Side-chain swaps in a nanobody against sigma-24

Target sequence: MTAQEALFVSRLKANEDAAYDELVRTYSGPIYHVAYRMTGDAAEASDAVQDIFLKIFRNIGGFKGEAALKTWIFKIAFSEILNRLRWWKRRHRYATLSLDESPNGNTPGDGVADGGPTPEEVLQAKEREDAIQQALRRLSHEHRSIIVLRDIEGFSYTEIADVLGISMGTVKSRLARARADLKKSLMRYLSVRYL

Starting nanobody: EVQLVESGGGLVQAGGSLRLSCAASGSIFGLYLMRWYRQAPGKQRELVASIGYVGNIEYVDSVKGRFTISRDNAENTLYLQMNSLKPEDTAVYYCWDTLLWLLGLDYWGQGTQVTVSS

Co-folded model of the target and the binder:
């Protein structure tokens, strides 16, 4: 933990309003993005962000600085997100079974037109983002977590091990399996003509 | 169709600066991990810097403090500001998109040549 980060943490522990405002400004976007990638739902992601910050505020006094502040924050974030996902899965298992084959937007190679950005190209990019988000949702929570941390947010293997509470060997093996599953899922929605 | 176009390279004297750009189209640019790589003649392509959506920036040790990676999600553009350039930084520089890699595509653009004279 850097000296600048240590000073910031001391301001948070001293309950400075400006430090808390800075924390929210710095981390709300990143936490929302992670929550959205994990849940696939903007409203659920927003609710998760609120709960995560409440937990951060309640627990910052006990933060010992043994890890980087970012790593500690995302440990709390993923714990909360995964708890929410497990709760929903247990209560809504049968409600989601009939939606595996969505009738809209599932045709692979729904072509991306070549050329400069047009209104049509903007719409096609949004449809592709929805397909990618659906592919993420088809992953197990464990596989989804490690893809989001590594391949979207760029956390190091050591940071991922700390955030998820797993060994480095598990990070590497789980990531390999998760990437294979994601690639299979993505091929349903994206053209294989990309080189 | 995804297109990644690197630009901003050139010939510069040691100690000088360059700003590289990577424009992306037809892709989910800015929502995934993006990277700069470089390849010197006769060497393997090596990671220079990476940037996650809003959180994580990493640099190889040889460029820390001299290079700055950034992204403009509204313009779908990735940047690499290179200061205090050294002859050892001479290489073709490439941008990289996690989505293409996940699809198993070995896509690399033309790159942009950076040449640093002594």
């Amino acid at each position: 933990m850097t000296a600048q980060e240590a000073l910031f943490v001391s301001r948070l522990k001293a309950n400075e309003d400006a430090a808390y405002d800075e924390l929210v400004r710095t981390y709300s976007g990143p936490i929302y993005h992670v929550a959205y990638r994990m849940t696939g739902d903007a409203a659920e992601a927003s609710d998760a962000v609120q709960d995560i910050f409440l937990k951060i505020f309640r627990n910052i006094g006990g933060f010992k600085g043994e890890a980087a502040l970012k790593t500690w924050i995302f440990k709390i974030a993923f714990s909360e997100i995964l708890n929410r996902l497990r709760w929903w899965k247990r209560r809504h298992r049968y409600a989601t079974l009939s939606l595996d084959e969505s009738p809209n937007g599932n045709t692979p190679g729904d072509g991306v037109a070549d050329g400069g950005p047009t209104p049509e190209e903007v719409l096609q990019a949004k449809e592709r983002e929805d397909a990618i988000q659906q592919a993420l949702r088809r992953l197990s929570h464990e596989h989804r977590s490690i893809i989001v941390l590594r391949d979207i947010e760029g956390f190091s293997y050591t940071e991922i091990a700390d955030v998820l509470g797993i060994s480095m060997g598990t990070v590497k093996s789980r990531l390999a399996r998760a990437r294979a599953d994601l690639k299979k899922s993505l091929m349903r929605y994206l053209s294989v003509r990309y080189l | 169709e995804v297109q990644l176009v690197e630009s901003g390279g050139g010939l510069v004297q040691a100690g000088g600066s360059l700003r590289l750009s990577c424009a992306a189209s037809g892709s989910i640019f800015g929502l995934y991990l993006m990277r700069w790589y470089r390849q010197a003649p006769g060497k393997q392509r090596e990671l220079v810097a990476s940037i996650g959506y809003v959180g994580n920036i990493e640099y190889v040790d040889s460029v820390k403090g001299r290079f700055t990676i950034s992204r403009d999600n509204a313009e779908n553009t990735l940047y690499l500001q290179m200061n205090s350039l050294k002859p050892e930084d001479t290489a073709v520089y490439y941008c990289w998109d996690t989505l293409l890699w996940l699809l198993g595509l070995d896509y690399w653009g033309q790159g942009t040549q950076v040449t640093v004279s002594s």

The target is RNA polymerase subunit sigma-24 from unclassified Acidobacteriota, and the site is mostly helical. The nanobody's CDR1 lies against target residues Arg37, Arg128, Glu129, Ile132 and Ile152. CDR2 meets the target's Pro30, His33, Lys70, Glu153 and Gly154, while CDR3 extends from its Asp151 to Arg179, Leu182, Leu186 and Leu190. Numbering is sequential along each chain, not by an antibody scheme.

All structures and binding changes here come from computation, with no measurement to confirm them. Each variant carries one nanobody swap and is compared with the reference, the best design so far.

The verdict on Asn56Lys is essentially unchanged predicted binding. In CDR2, Asn56 hydrogen-bonds to the target's Lys70 and Glu153 backbone. Lysine loses those bonds and brings a positive charge near Lys70, but forms a salt bridge with target Glu159 and packs along Glu153 to Phe155. Gains and losses seem to cancel, and the starting design remains the reference.

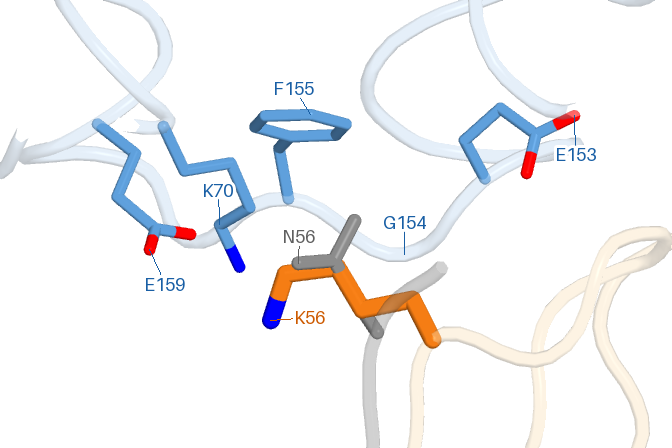
Asn56Lys near Lys70, Glu153 and Glu159, with the old side chain gray, the new one orange and target residues blue. Only one of the repeated predictions is pictured each time, with dashes for its possible hydrogen bonds; the text goes by what most predictions agree on, which may be fewer bonds.

Binding-wise, the Tyr53His variant is predicted to be unchanged. This CDR2 tyrosine rests against the target's His33. Histidine keeps that contact, adds a hydrogen bond to it, and pairs backbone to backbone with target Ile152. The added bonds bring no clear benefit, so tyrosine stays.

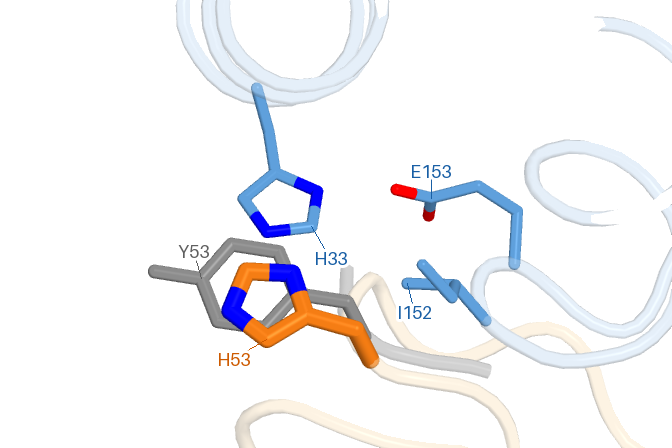
Tyr53His with target His33, Ile152 and Glu153.

Introducing Leu105Ile is expected to leave binding intact. Neither side chain makes lasting contact with the target from this CDR3 position, which may explain the indifference. Elsewhere, nanobody Glu58 gains a salt bridge to target Arg150 and Trp101 reaches target Lys183, but the swap is not kept.

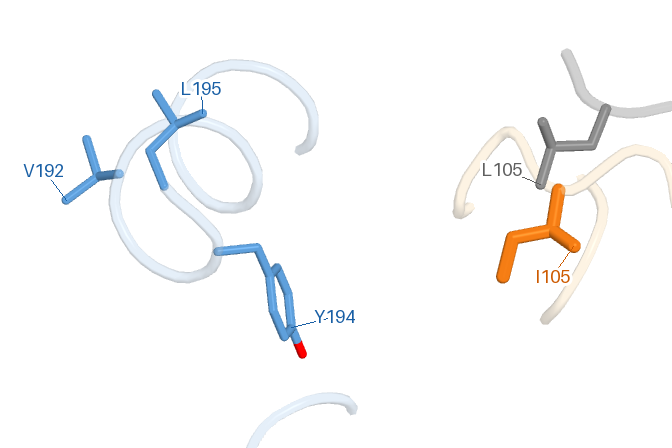
Leu105Ile with target Val192, Tyr194 and Leu195.

With Asp106Gly in the binder, predicted affinity holds. This CDR3 position also has no stable target contact before or after, although the pose moves. Nanobody Leu103 picks up target Leu182, while Thr98 and Trp101 lose their packing against target Asp151 and Arg179. The reference stands.

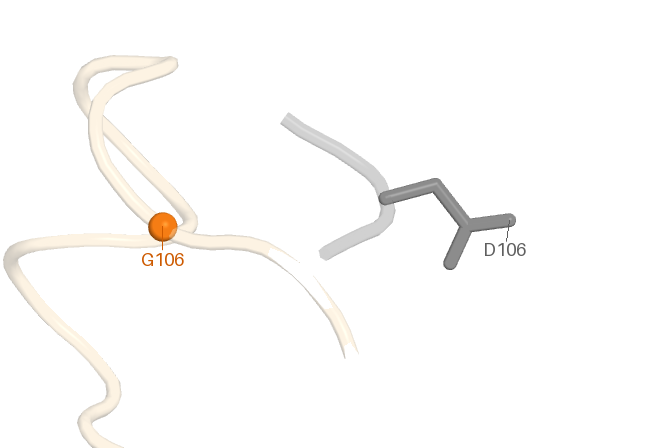
Asp106Gly, with the old binder laid onto the new pose and no target residue near enough to draw.

The verdict on Leu33Ile is sharply reduced predicted binding. In CDR1, Leu33 packs against the target's Ile152 and Gly154 and shares a backbone hydrogen bond with Ile152. The variant yields no reliable pose, so its contacts cannot be read. Isoleucine branches closer to the main chain than leucine and may crowd that backbone pairing. Leucine stays.

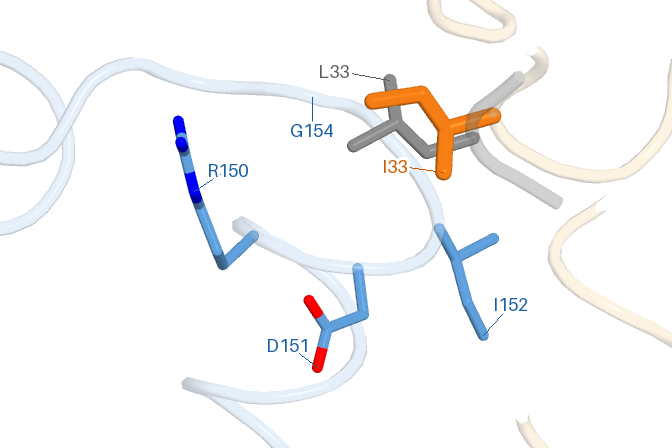
Leu33Ile with target Arg150, Asp151, Ile152 and Gly154.

Binding-wise, the Ile28Ser variant is predicted to be improved. Ile28 in CDR1 leans on the target's Arg128, whereas serine only grazes Ala125, Arg128 and Glu129. A small polar residue may suit this charged surface better than a bulky hydrophobic one. Nanobody Glu58 also gains a salt bridge to target Arg150, though the same bridge brought no benefit with Leu105Ile, and nanobody Arg35 approaches the like-charged target Arg179. This variant becomes the reference.

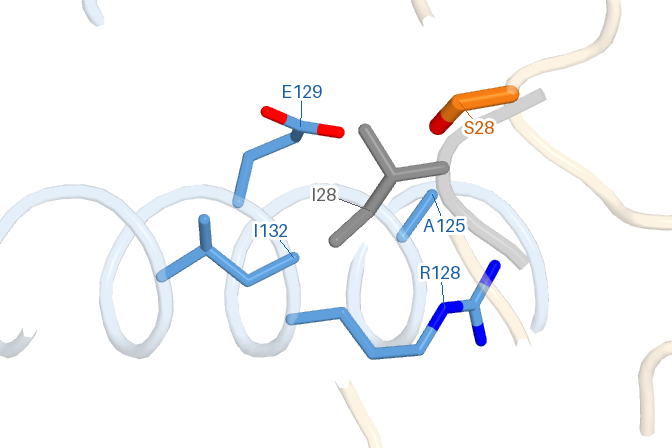
Ile28Ser with target Ala125, Arg128, Glu129 and Ile132.

Introducing Val54Ser is predicted to raise binding to the target. Val54 in CDR2 simply packs against the target's Pro30. Serine preserves that contact and hydrogen-bonds to target Glu153 through both its side chain and its backbone. A hydroxyl is a good partner for a carboxylate, which plausibly accounts for the gain. The new reference carries Ser28 and Ser54.

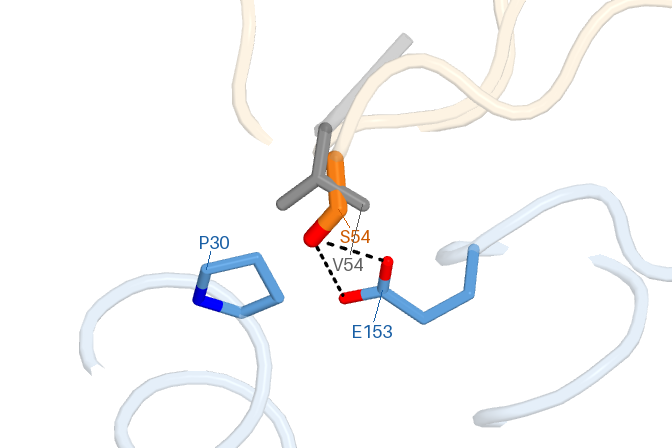
Val54Ser with target Pro30 and Glu153.

When Tyr53Gly goes into the binder, computed affinity stays about level. In this reference, Tyr53 packs against the target's His33 and Ile152 and hydrogen-bonds to Ile152 through the backbone. Glycine retains only the backbone bond, while nanobody Leu33 gains packing on target Ile152 and Gly154. The ring appears dispensable, but removing it offers no advantage and the swap is dropped.

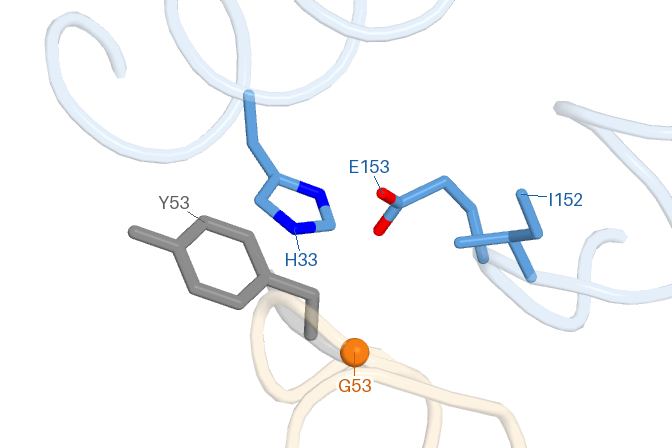
Tyr53Gly with target His33, Ile152 and Glu153.

The verdict on Ser54Asp is little change in predicted binding. Aspartate gives up serine's hydrogen bonds to the target's Glu153 and places a negative charge beside it. In exchange, it hydrogen-bonds to target His33 and still touches Pro30. The new bond may offset the repulsion, and Ser54 is retained.

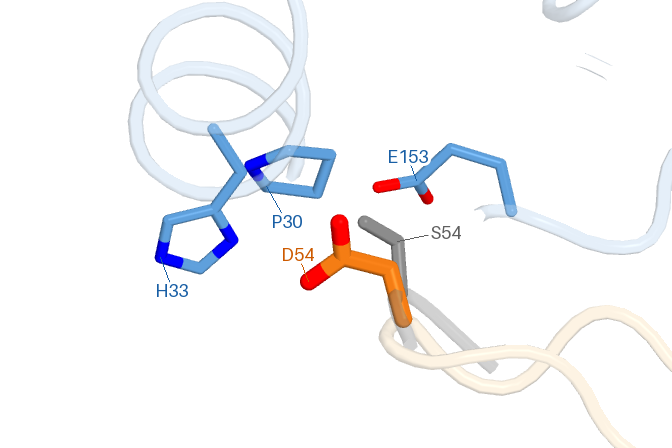
Ser54Asp with target Pro30, His33 and Glu153.

Binding-wise, the Ser54Lys variant is predicted to be severely impaired. Lysine lies against the target's Pro30 and His33, loses the hydrogen bonds to Glu153, and forms no salt bridge with it despite the opposite charge. Taken with valine and aspartate, this suggests that the position favors a short side chain able to hydrogen-bond nearby. Serine stays.

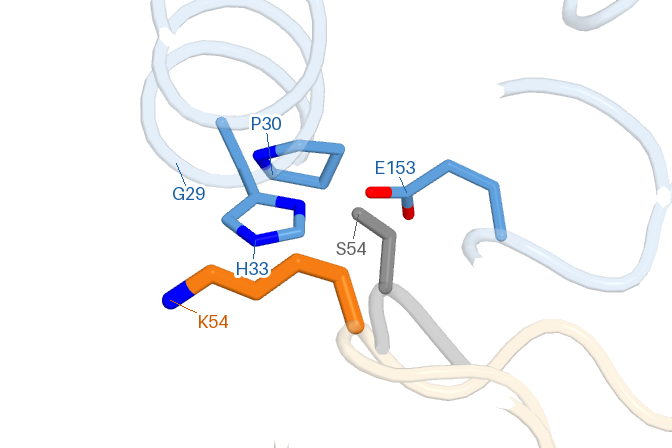
Ser54Lys with target Gly29, Pro30, His33 and Glu153.

Introducing Tyr53Leu is expected to leave binding much as it is. Leucine reproduces tyrosine's packing against the target's His33 and Ile152, along with the backbone bond to Ile152. That bond is present with histidine, glycine and leucine alike, so the main chain may matter more here than the side chain. The reference is unchanged.

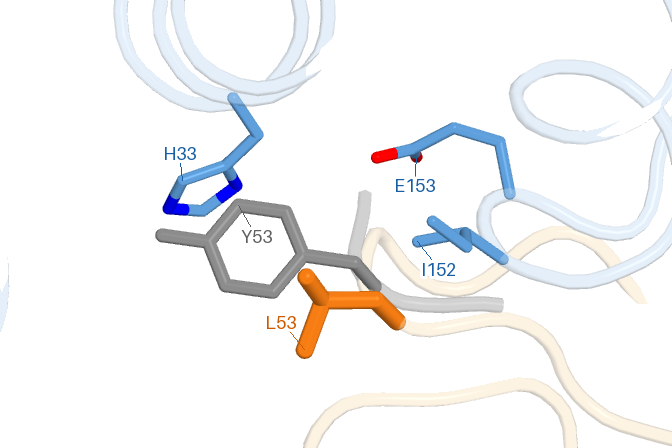
Tyr53Leu with target His33, Ile152 and Glu153.

With Tyr32His in the binder, predicted affinity falls. Tyr32 in CDR1 packs against the target's Arg37, Glu129, Ile132 and Ile152 and hydrogen-bonds to Glu129. Histidine only brushes Glu129, Asp151 and Ile152, and nanobody Tyr53 loses its packing on Ile152 too. The smaller, more polar ring probably covers the target's isoleucines poorly, and it is not adopted.

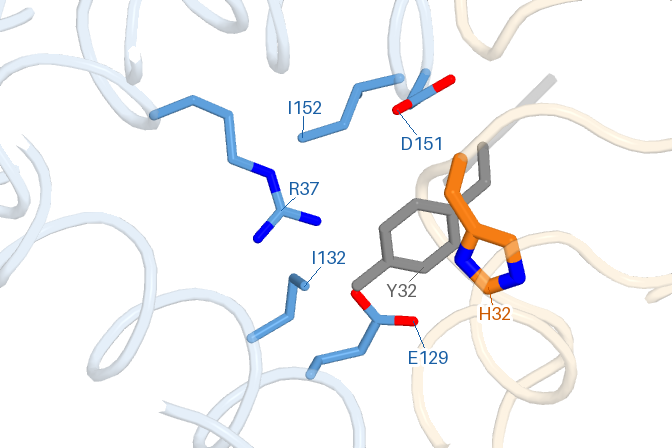
Tyr32His with target Arg37, Glu129, Ile132, Asp151 and Ile152.

The verdict on Asn56Ser is reduced predicted binding. Serine keeps the hydrogen bond to the target's Lys70, but loses asparagine's bond to the Glu153 backbone and its packing against Lys70 and Phe155. A new bond from nanobody Ser28 to target Glu129 does not make up the difference. Serine seems too short to reach the target stretch from Glu153 to Phe155, which both asparagine and lysine touch. Asn56 stays.

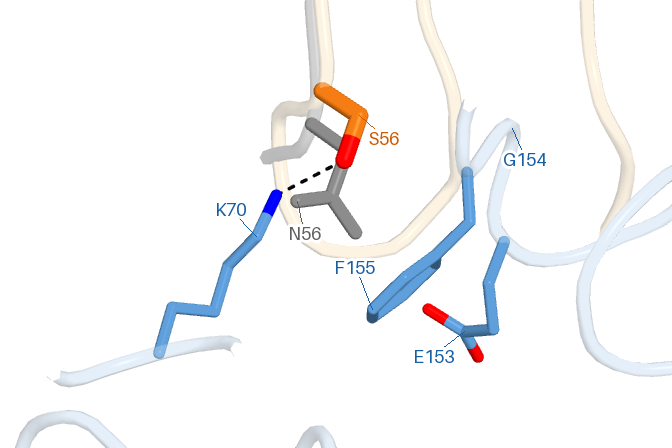
Asn56Ser with target Lys70, Glu153, Gly154 and Phe155.

Binding-wise, the Tyr32Phe variant is predicted to be improved. Without the hydroxyl, the residue loses its hydrogen bond to the target's Glu129 and its contact with Arg37, and packs against Ile132, Asp151 and Ile152. Nanobody Leu31 and Leu99 gain contact with target Ile132 and Leu186, respectively. Nanobody Glu58 loses its bridge to target Arg150, and Arg35 is no longer close to target Arg179. Read alongside histidine, the result suggests that nonpolar coverage matters more here than hydrogen bonding. Phe32 joins Ser28 and Ser54 in the reference.

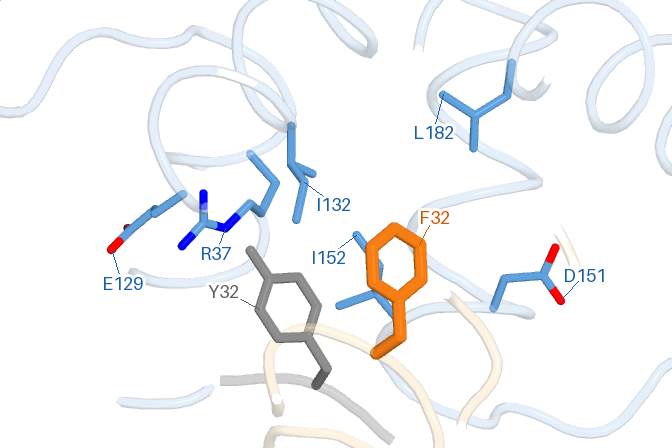
Tyr32Phe with target Arg37, Glu129, Ile132, Asp151 and Ile152.

Introducing Phe29Tyr is predicted to leave binding intact. Phe29 in CDR1 scarcely reaches the target's Arg128, while tyrosine packs against it. Closer contact with this flexible, charged side chain apparently adds little, and phenylalanine stays.

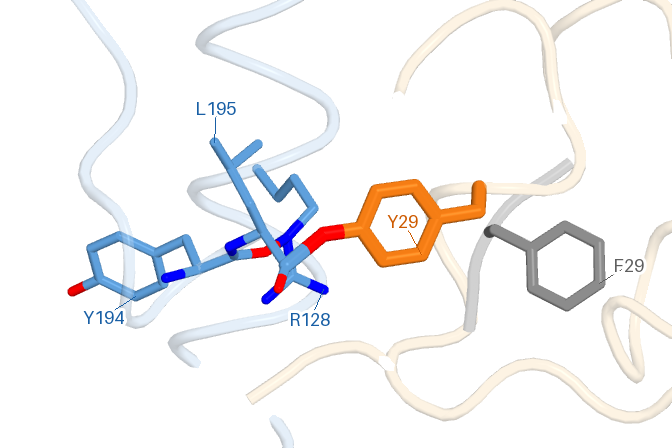
Phe29Tyr with target Arg128, Tyr194 and Leu195.

When you put Ser27Asp into the binder, modelled affinity holds. Ser27 in CDR1 makes only glancing contact with the target's Gln124 and Arg128. Aspartate could in principle pair with the arginine, but it merely skims it and forms no salt bridge. The swap is not carried forward.

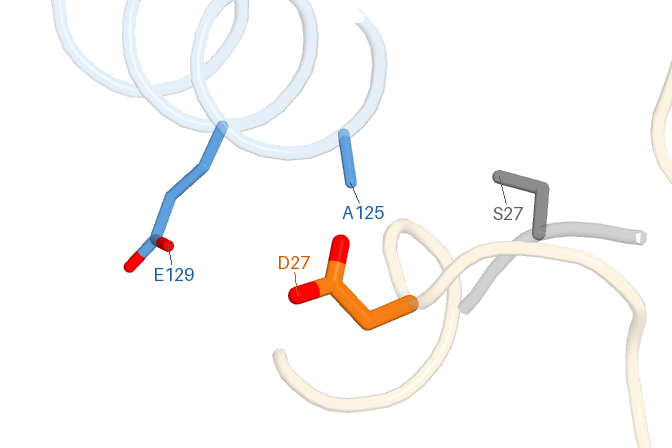
Ser27Asp with target Ala125 and Glu129, the old binder laid onto the new pose.

The verdict on Leu103Trp is roughly unchanged predicted binding. Leu103 in CDR3 sits against the target's Leu186 and Leu190. Tryptophan keeps both and extends to Met187 and Leu195. This hydrophobic surface accepts the larger ring, but leucine may already cover the part that matters, and it is retained.

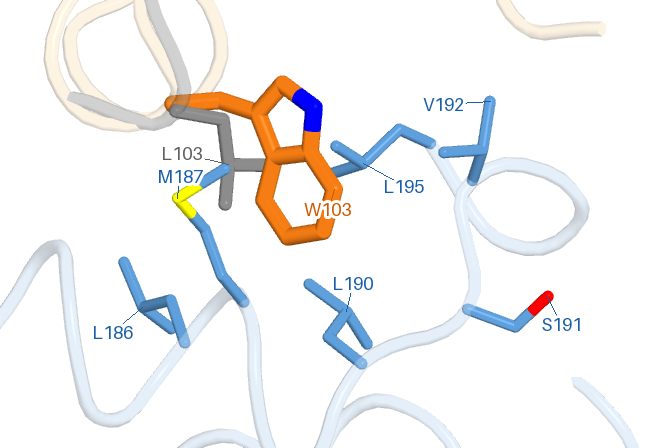
Leu103Trp with target Leu186, Met187, Leu190 and Leu195.

The best design combines Ile28Ser, Tyr32Phe and Val54Ser. Its modelled interface is confident, and it is predicted to bind far better than the starting nanobody.

Final nanobody: EVQLVESGGGLVQAGGSLRLSCAASGSSFGLFLMRWYRQAPGKQRELVASIGYSGNIEYVDSVKGRFTISRDNAENTLYLQMNSLKPEDTAVYYCWDTLLWLLGLDYWGQGTQVTVSS

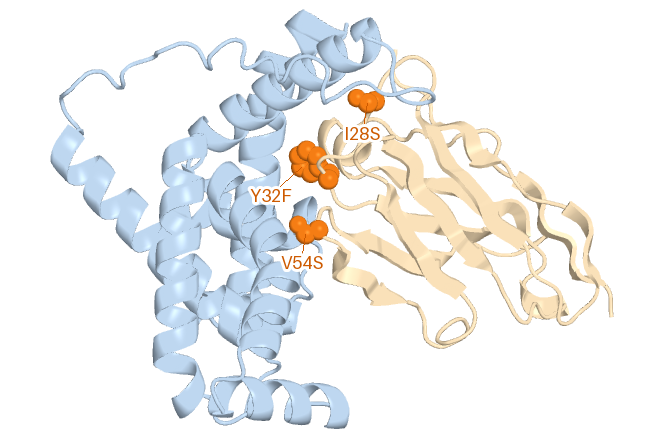
The final complex, with the target pale blue, the binder pale orange and the side chains that differ from the start as orange spheres.

The predictions favor a binder that combines nonpolar packing with backbone pairing around the target's Asp151 and Ile152. Nanobody Phe32 covers target Ile132 and Ile152, with Leu31 alongside, while the backbones of Leu33 and Tyr53 bond to target Asp151 and Ile152. In CDR3, Leu99, Trp101, Leu102 and Leu103 supply hydrophobic contact along the target's Arg179, Leu186 and Leu190, though only Leu103 among them is varied here.

Near the target's charged residues, the models prefer compact polar side chains: serine at nanobody position 28 beside Arg128, serine or aspartate at 54 near His33 and Glu153, and asparagine at 56 between Lys70 and Glu153, where lysine also serves in the starting design. Position 53 tolerates varied side chains, and the swaps at 27, 29, 103, 105 and 106 make little difference. Above all, the predictions argue against isoleucine at 33 and lysine at 54, and also against histidine at 32 and shortening position 56 to serine.